Interviewer: What part of the target does this binder cover?

Designer: Mostly a face built from neighbouring strands, with a nearby helix and a loop close to the chain's end. It is a mixed surface: greasy side chains sit among acids and bases, and the strand backbones offer hydrogen-bonding groups. The target is an iron-sulfur cluster assembly accessory protein from Candidatus Methanollivieraceae, and the binder is a nanobody. Everything we discuss is computed, structures and outcomes alike: a model's score for the interface, not a laboratory assay, decides how each change is labelled.

Interviewer: Here are the two chains, numbered sequentially from the first residue shown.
Target: MVTVTNRAADEIKKILEEEGKEDRLLRIYLAEVDYNGPRYALKLEKGISEDDVKVERNGIGVVFERSLEIELKESQIDYIDDSCGSGFAVRDQNVGGCGYNCGSCGRC
Starting binder: QVQLVESGGGLVQAEGSLRLSCLVSGDDAMLAELGWYRQAPGKQREFVARINYLQPIQYADSVRGRFTISKDNSKKTLYLQMGSLQPEDTAVYYCRLNDLGTYWGQGTQVTVSS

Structure prediction before any mutation:
Amino acid sequence: MVTVTNRAADEIKKILEEEGKEDRLLRIYLAEVDYNGPRYALKLEKGISEDDVKVERNGIGVVFERSLEIELKESQIDYIDDSCGSGFAVRDQNVGGCGYNCGSCGRC
Amino acid sequence: QVQLVESGGGLVQAEGSLRLSCLVSGDDAMLAELGWYRQAPGKQREFVARINYLQPIQYADSVRGRFTISKDNSKKTLYLQMGSLQPEDTAVYYCRLNDLGTYWGQGTQVTVSS
């Protein structure tokens, strides 16, 4: 099942508190499919629909479309803070682990 | 209704600079993923840059170090600052909004002469 690291949970809680959006959920959605495979994006979401799955992970409400449940089964939401930039990332262990992090930082 | 309106394209000499703007309408659109794509004659549309306030900014390798994506939430505007322009950068540049669906602007022509 999708997981949220301690670091990512802490950073999300900061954002929710600072922006006064404590009741928002973290949505994972399919942004595009390209030659490197699917790319997932994140946004803060106000509500859910009957087509969504909601789970609670590490104190964070996470929501995604039911059709993505299988693809996101071993996904992890982490916070990346390195020389290439900082921000949240969706990691997918099923594709070898480097598609989202190693590729983006290959030349840093 | 989501609307994306690009502006700022034009003709520029090689090594020149140009700044593109995209006016973004729609509730919470500035919280979604925004990006720039381009399509040169006879080629497929390709990714240039994307910004999402929760995730790291990303650039295509061909523009990294020369182009800068940014946004101004108060003006609801996405920007692409293009520097060190080369003839290979000649294309129609498109603004993209990705918020559970994909929305495209009309495009703005950028032509870089040698």

Interviewer: Take R50G first. What does the binder's R50 do?

Designer: R50 sits in CDR2. It forms a salt bridge with the target's E32 and packs on the target's R39, although those two arginines carry like charges. With glycine, predicted binding is far weaker, so the baseline stays as it is. The model finds no dependable placement for this design, so its new contacts can't be read. Glycine probably fails because it has no side chain to supply either charge or packing.

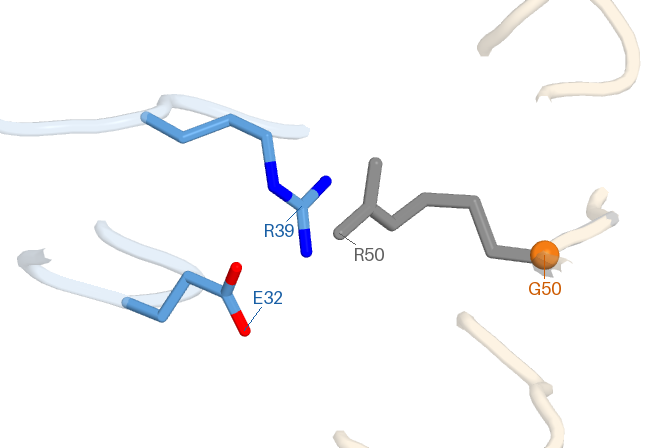
R50G, with the old side chain in gray, the new residue in orange and the target's E32 and R39 in blue. In every panel, a dashed line is a polar contact in that particular model; only those that persist from model to model count as bonds in the text.

Interviewer: What about Q55L, also in CDR2?

Designer: Q55 lies against the target's A41 and L42, and its side chain hydrogen-bonds to the backbone of L42 and F88. The change is predicted to be damaging, and the baseline is kept. L55 still packs on A41 and L42, but the hydrogen bonds are gone, as is the one from the binder's N52 to the backbone of L42. The likely reason is that leucine's side chain cannot hydrogen-bond.

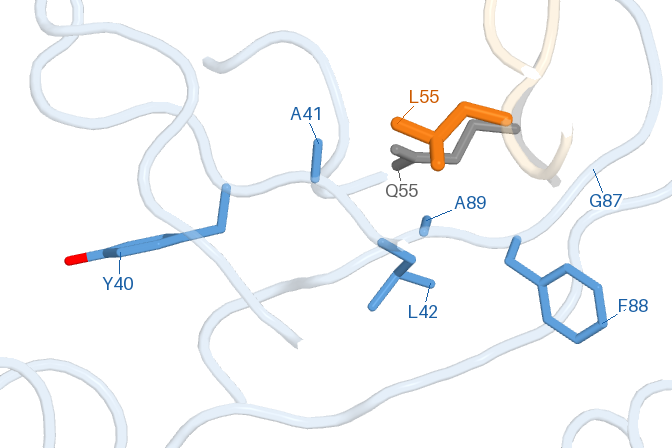
Q55L beside the target's Y40, A41, L42, G87, F88 and A89.

Interviewer: Now L31D, in CDR1.

Designer: L31 makes only slight contact with the target's K21. By the score, the aspartate design is superior, and L31D is carried forward into the baseline. D31 forms a salt bridge with K21, while the binder's Y53 gains a hydrogen bond to the target's E19. An acid facing a lysine is a plausible source of the gain.

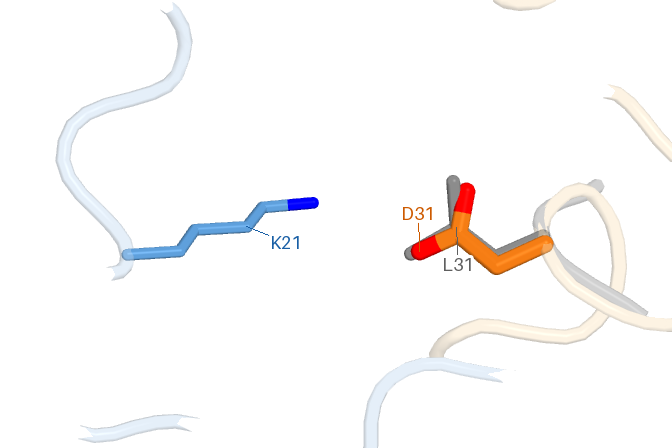
L31D and the target's K21.

Interviewer: Next is a pair in CDR3, R96K+L100I.

Designer: R96 has a salt bridge with the target's E32, a side-chain hydrogen bond to the backbone of A31, and R39's like charge close by. L100 packs on the target's R27 and Y29. The pair is predicted to be tolerated, scoring about level with the baseline, and it isn't adopted. K96 keeps the salt bridge but not the hydrogen bond, I100 packs on the same residues, and the backbone of the binder's E33 now hydrogen-bonds to Y29. Both swaps preserve the general character of the side chain, which may be why little changes.

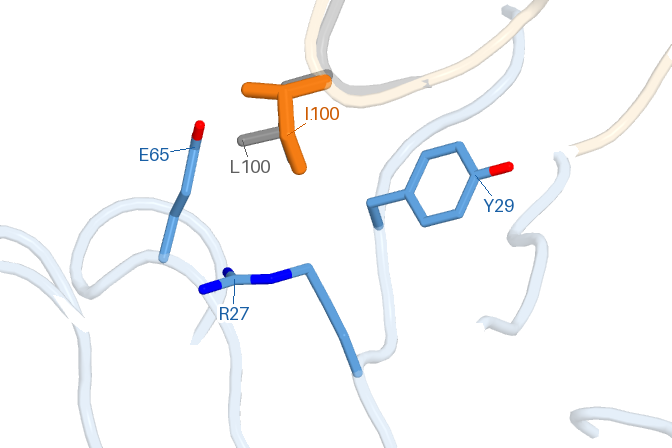
L100I, from the paired design, with the target's R27, Y29 and E65.

Interviewer: And Y53R, in CDR2?

Designer: Y53 hydrogen-bonds to the target's E19. Predicted binding is about the same with arginine, so the baseline doesn't move. R53 makes a salt bridge with E19 but comes near the like charge of the target's K21, and the binder's D31 loses its salt bridge with that lysine. The new attraction may be offset by those costs.

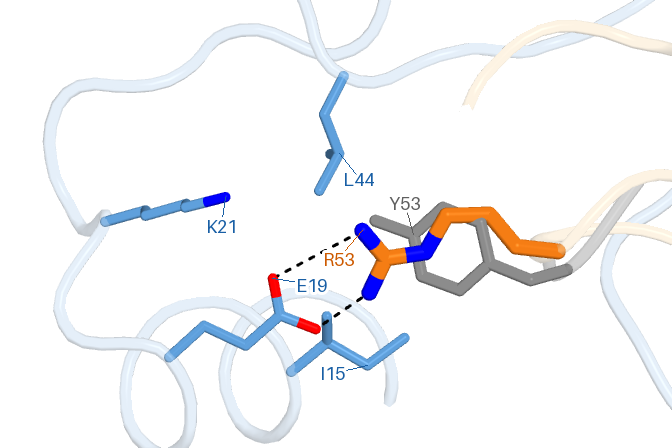
Y53R near the target's I15, E19, K21 and L44.

Interviewer: Then L54R, right next door.

Designer: L54 packs on the target's L42, K43 and F88, and its backbone hydrogen-bonds with the backbone of F88. The arginine design is expected to be a far weaker binder, and the baseline is retained. R54 keeps the backbone bond, packs on I15 and F88, and reaches E19 with a salt bridge. Around it, Y53 loses E19, the binder's L100 no longer packs on Y29, and the binder's D28 trades K46 for R24. A charged side chain is probably a poor substitute for leucine in such a greasy spot, even with an acid in reach.

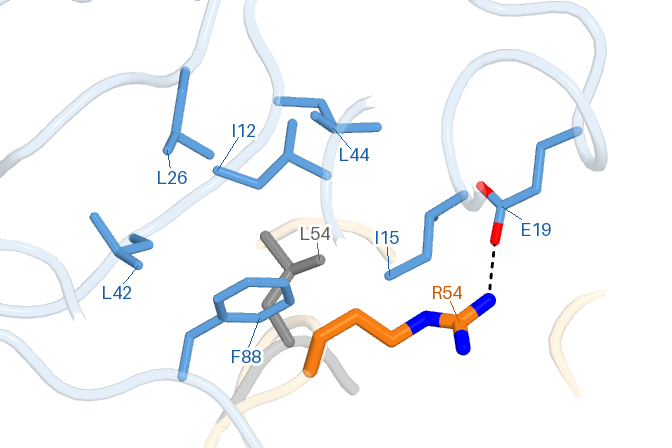
L54R among the target's I12, I15, E19, L26, L42, L44 and F88.

Interviewer: How about two tryptophans in CDR1, D31W+A32W?

Designer: D31 holds its salt bridge with the target's K21, and A32 has no lasting contact. Together the changes are inferior by the score, and neither is kept. W31 finds no steady partner, while W32 packs on the target's K43. The binder's R96 now packs on E32, but L100 loses its packing on Y29. Tryptophan can't replace the aspartate's charge, which may matter here, though the pair doesn't show which change does the harm.

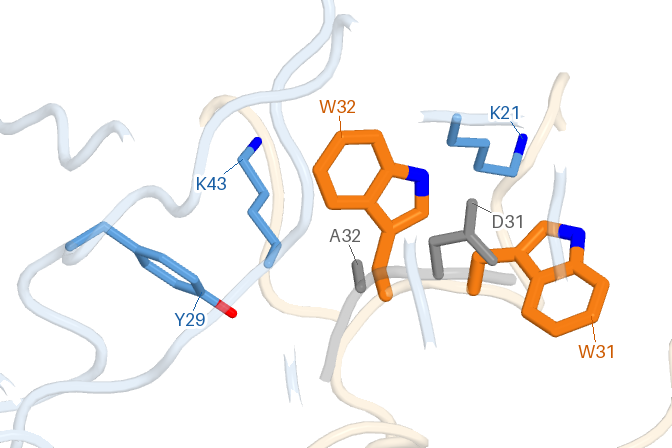
D31W+A32W with the target's K21, Y29 and K43.

Interviewer: Back to CDR2, with L54T+P56N.

Designer: L54 has the contacts already described, and P56 packs on the target's S86 and G87. Predicted binding drops by a large margin, leaving the baseline in place. No trustworthy pose emerges, so there are no new contacts to interpret. Both replacements are more polar than the originals, which could weaken greasy packing, but the blame can't be divided between them.

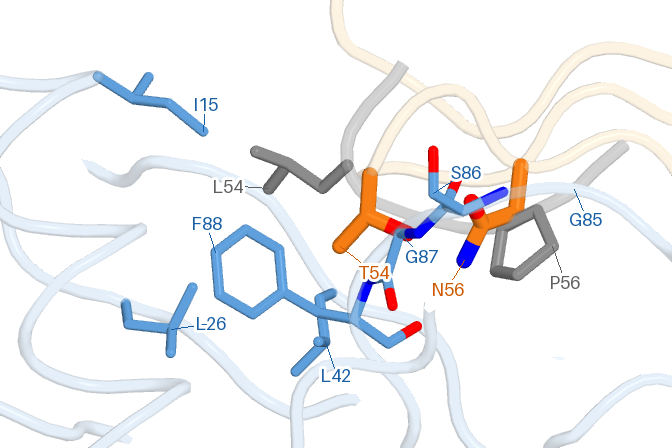
L54T+P56N with the target's I15, L26, L42, G85, S86, G87 and F88.

Interviewer: D28S removes a charge from CDR1. What was that charge doing?

Designer: D28 forms a salt bridge with the target's K46. Losing it is predicted to be tolerated: the score is about the same, and the baseline remains. S28 makes no lasting contact, and D31's salt bridge with K21 disappears from the model too. The K46 bridge seems to contribute little.

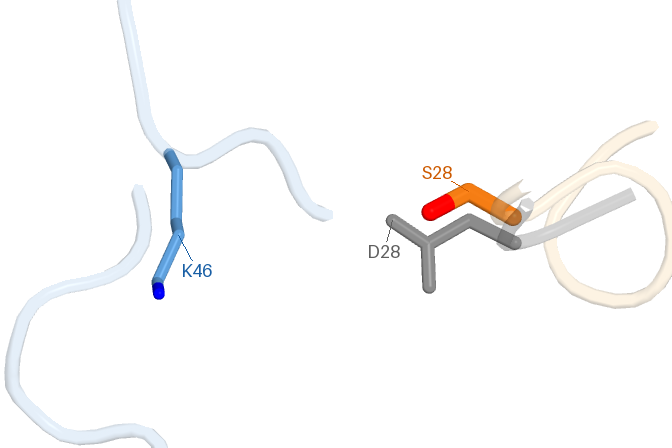
D28S and the target's K46.

Interviewer: And E33V, also in CDR1?

Designer: E33 forms a salt bridge with the target's R39. Valine is predicted to be severely damaging here, so E33 stays. V33 only brushes Y29, R39 and A41. The binder's D28, D31 and Y53 also lose their polar contacts with K46, K21 and E19. Valine carries no charge to pair with R39, the most direct explanation on offer.

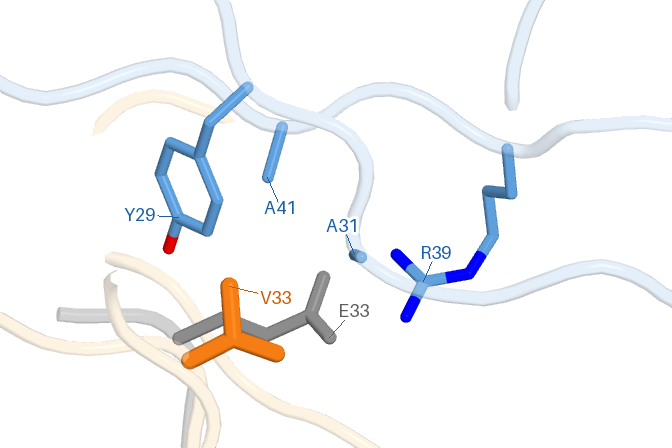
E33V with the target's Y29, A31, R39 and A41.

Interviewer: Position 53 once more, this time Y53I.

Designer: In the baseline, Y53 still has its hydrogen bond to the target's E19. With isoleucine the design is expected to be a weaker binder, and it is set aside. I53 has no steady contact, although the neighbouring L54 picks up packing on the target's L44. Isoleucine's side chain can't hydrogen-bond or pair with an acid, which fits the loss.

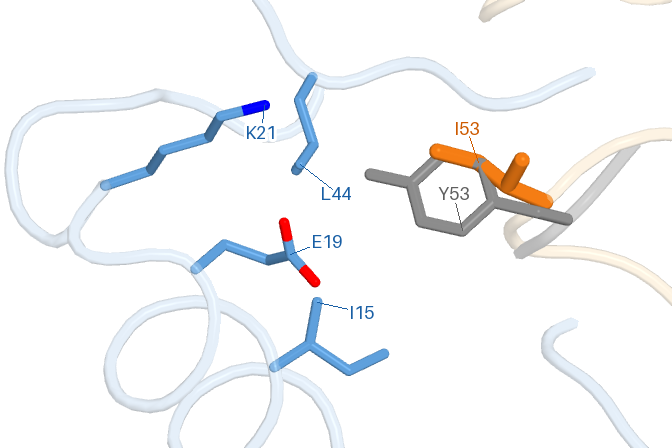
Y53I near the target's I15, E19, K21 and L44.

Interviewer: Next, L54F+P56T.

Designer: These replace the leucine on L42, K43 and F88 and the proline on S86 and G87. The pair is predicted to be damaging, and the baseline stands. F54 packs on the target's I12, I15, L26, L44 and F88, but its backbone bond with F88 is gone. T56 packs on G87 and F88 and hydrogen-bonds to F88's backbone. Nearby, N52 loses L42, Y53 swaps E19 for packing on L44, and Q55 leaves A41. The larger phenylalanine may disturb its neighbours, though T56 could share the blame.

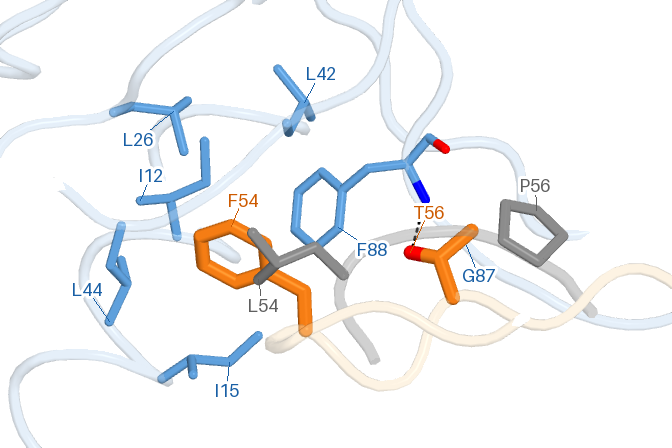
L54F+P56T with the target's I12, I15, L26, L42, L44, G87 and F88.

Interviewer: What does Q58R change, at the far end of CDR2?

Designer: Q58 only grazes the target's N101 and S104. With arginine, predicted binding is stronger, and Q58R joins L31D in the baseline. Yet R58 merely skims the target's C84, and the model loses two salt bridges: D31 with K21 and R50 with E32. The contacts don't explain this gain.

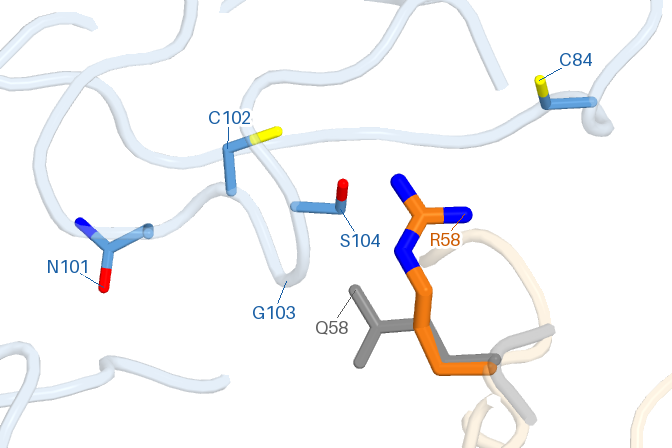
Q58R near the target's C84, N101, C102, G103 and S104.

Interviewer: Now Y53R+N98L, spanning CDR2 and CDR3.

Designer: Y53 hydrogen-bonds to the target's E19. N98 packs on A31, its side chain hydrogen-bonds to A31's backbone, and its own backbone hydrogen-bonds to Y29. The combination is predicted to be advantageous, so both changes enter the baseline. R53 forms a salt bridge with E19. L98 keeps the backbone bond and packs on Y29 and A31, while Y37 loses its hydrogen bond to E32 and Q55 loses the one to F88's backbone. Added greasy packing from L98 may help; Y53R alone was neutral in an earlier baseline, but that doesn't settle how the credit divides.

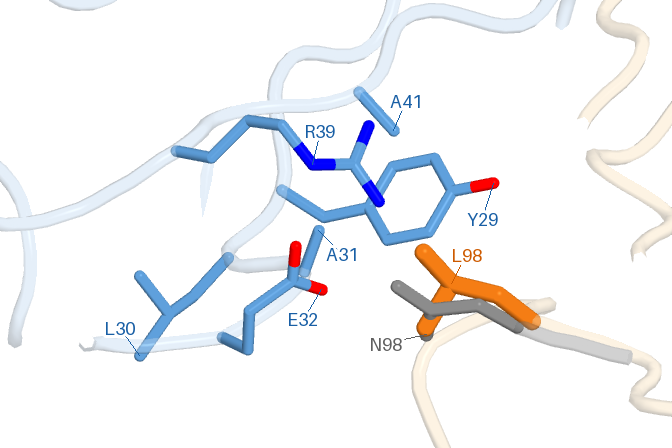
N98L, from the paired design, with the target's Y29, L30, A31, E32, R39 and A41.

Interviewer: L54V is a smaller step. What happens?

Designer: L54 still packs on the target's L42, K43 and F88, with its backbone bond to F88. By the score, valine is far inferior, and the leucine is kept. V54 retains L42, F88 and the backbone bond but loses K43, and the whole pose shifts. Valine's shorter side chain probably fills this site less well.

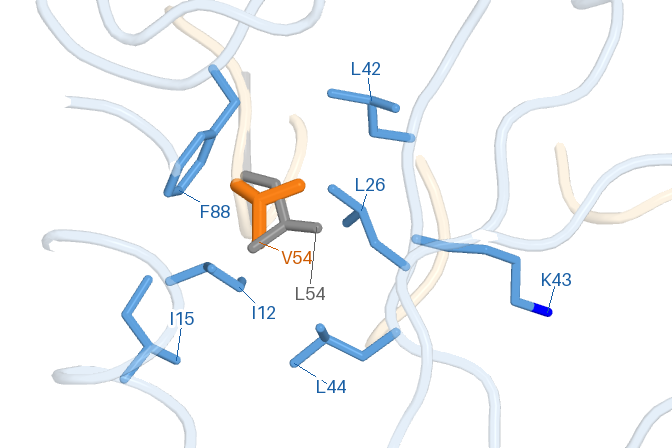
L54V among the target's I12, I15, L26, L42, K43, L44 and F88.

Interviewer: And N52G+L54I?

Designer: N52's side chain hydrogen-bonds to the backbone of the target's L42, beside L54's greasy contacts. The pair is expected to make a far weaker binder, so neither change is taken up. G52 has no steady contact. I54 packs on L42, L44 and F88 and keeps its backbone bond, but misses K43. Glycine cannot replace asparagine's hydrogen bond, though isoleucine's different shape may matter as well.

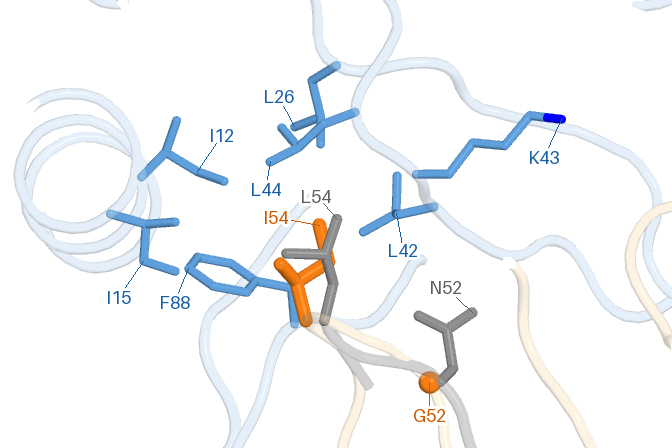
N52G+L54I with the target's I12, I15, L26, L42, K43, L44 and F88.

Interviewer: Finally for CDR2, R50W.

Designer: In this baseline R50 packs on the target's R39 despite the like charge, and has no salt bridge with E32. Predicted binding is weaker with tryptophan, and R50 remains. W50 still packs on R39, and the binder's Y37 regains its hydrogen bond to E32. Those contacts offer no clear reason for the loss.

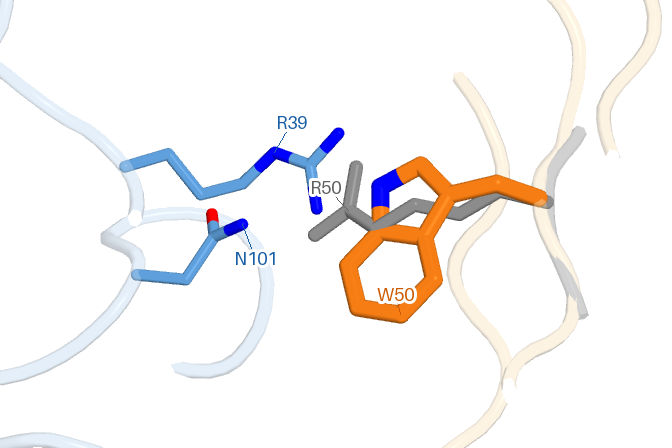
R50W with the target's R39 and N101.

Interviewer: Which design stands at the end?

Designer: The overall best carries L31D+Q58R+Y53R+N98L and is predicted to bind far more strongly than the start. In its final model, R58's side chain hydrogen-bonds to the backbone of the target's C84.
Final binder: QVQLVESGGGLVQAEGSLRLSCLVSGDDAMDAELGWYRQAPGKQREFVARINRLQPIRYADSVRGRFTISKDNSKKTLYLQMGSLQPEDTAVYYCRLLDLGTYWGQGTQVTVSS

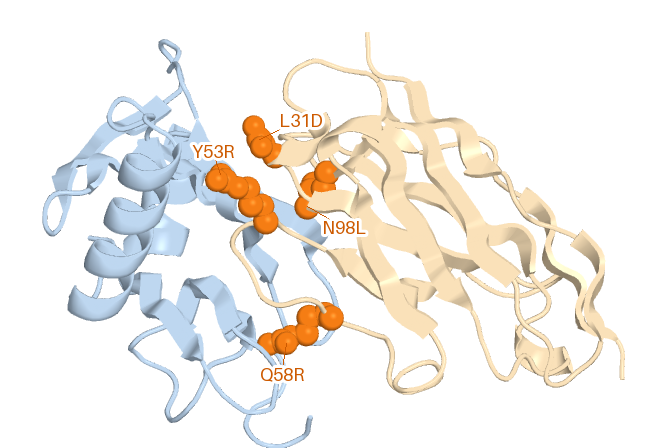
The whole final complex, with the target pale blue, the binder pale orange and the changed side chains as orange spheres.

Interviewer: So what does this target want from a binder?

Designer: The predictions favor a leucine at 54, set against L42, K43 and F88. Valine and arginine are each far worse there, and threonine, isoleucine and phenylalanine also lose, though always alongside another change. Next to it, Q55 should stay able to hydrogen-bond to the strand backbone. N52 appears to do a similar job, but it was changed only in a pair.

Charge needs matching to its surroundings. An acid at 33 suits R39, and an acid at 31 is favored near K21, even though that salt bridge comes and goes. Position 53 wants a side chain that can engage E19: tyrosine or arginine serves, isoleucine doesn't. Arginine is preferred at 50 over glycine or tryptophan, and at 58 over glutamine, for reasons the contacts leave unclear.

In CDR3, a basic residue at 96 faces E32, and a greasy one at 100 covers R27 and Y29; conservative swaps there are tolerated together. Leucine at 98 looks promising against Y29 and A31, with the doubt that it arrived with Y53R. D28 seems dispensable.

What to avoid is trimming or charging the leucine at 54, removing the acid at 33, or trading Q55's hydrogen bonds for grease.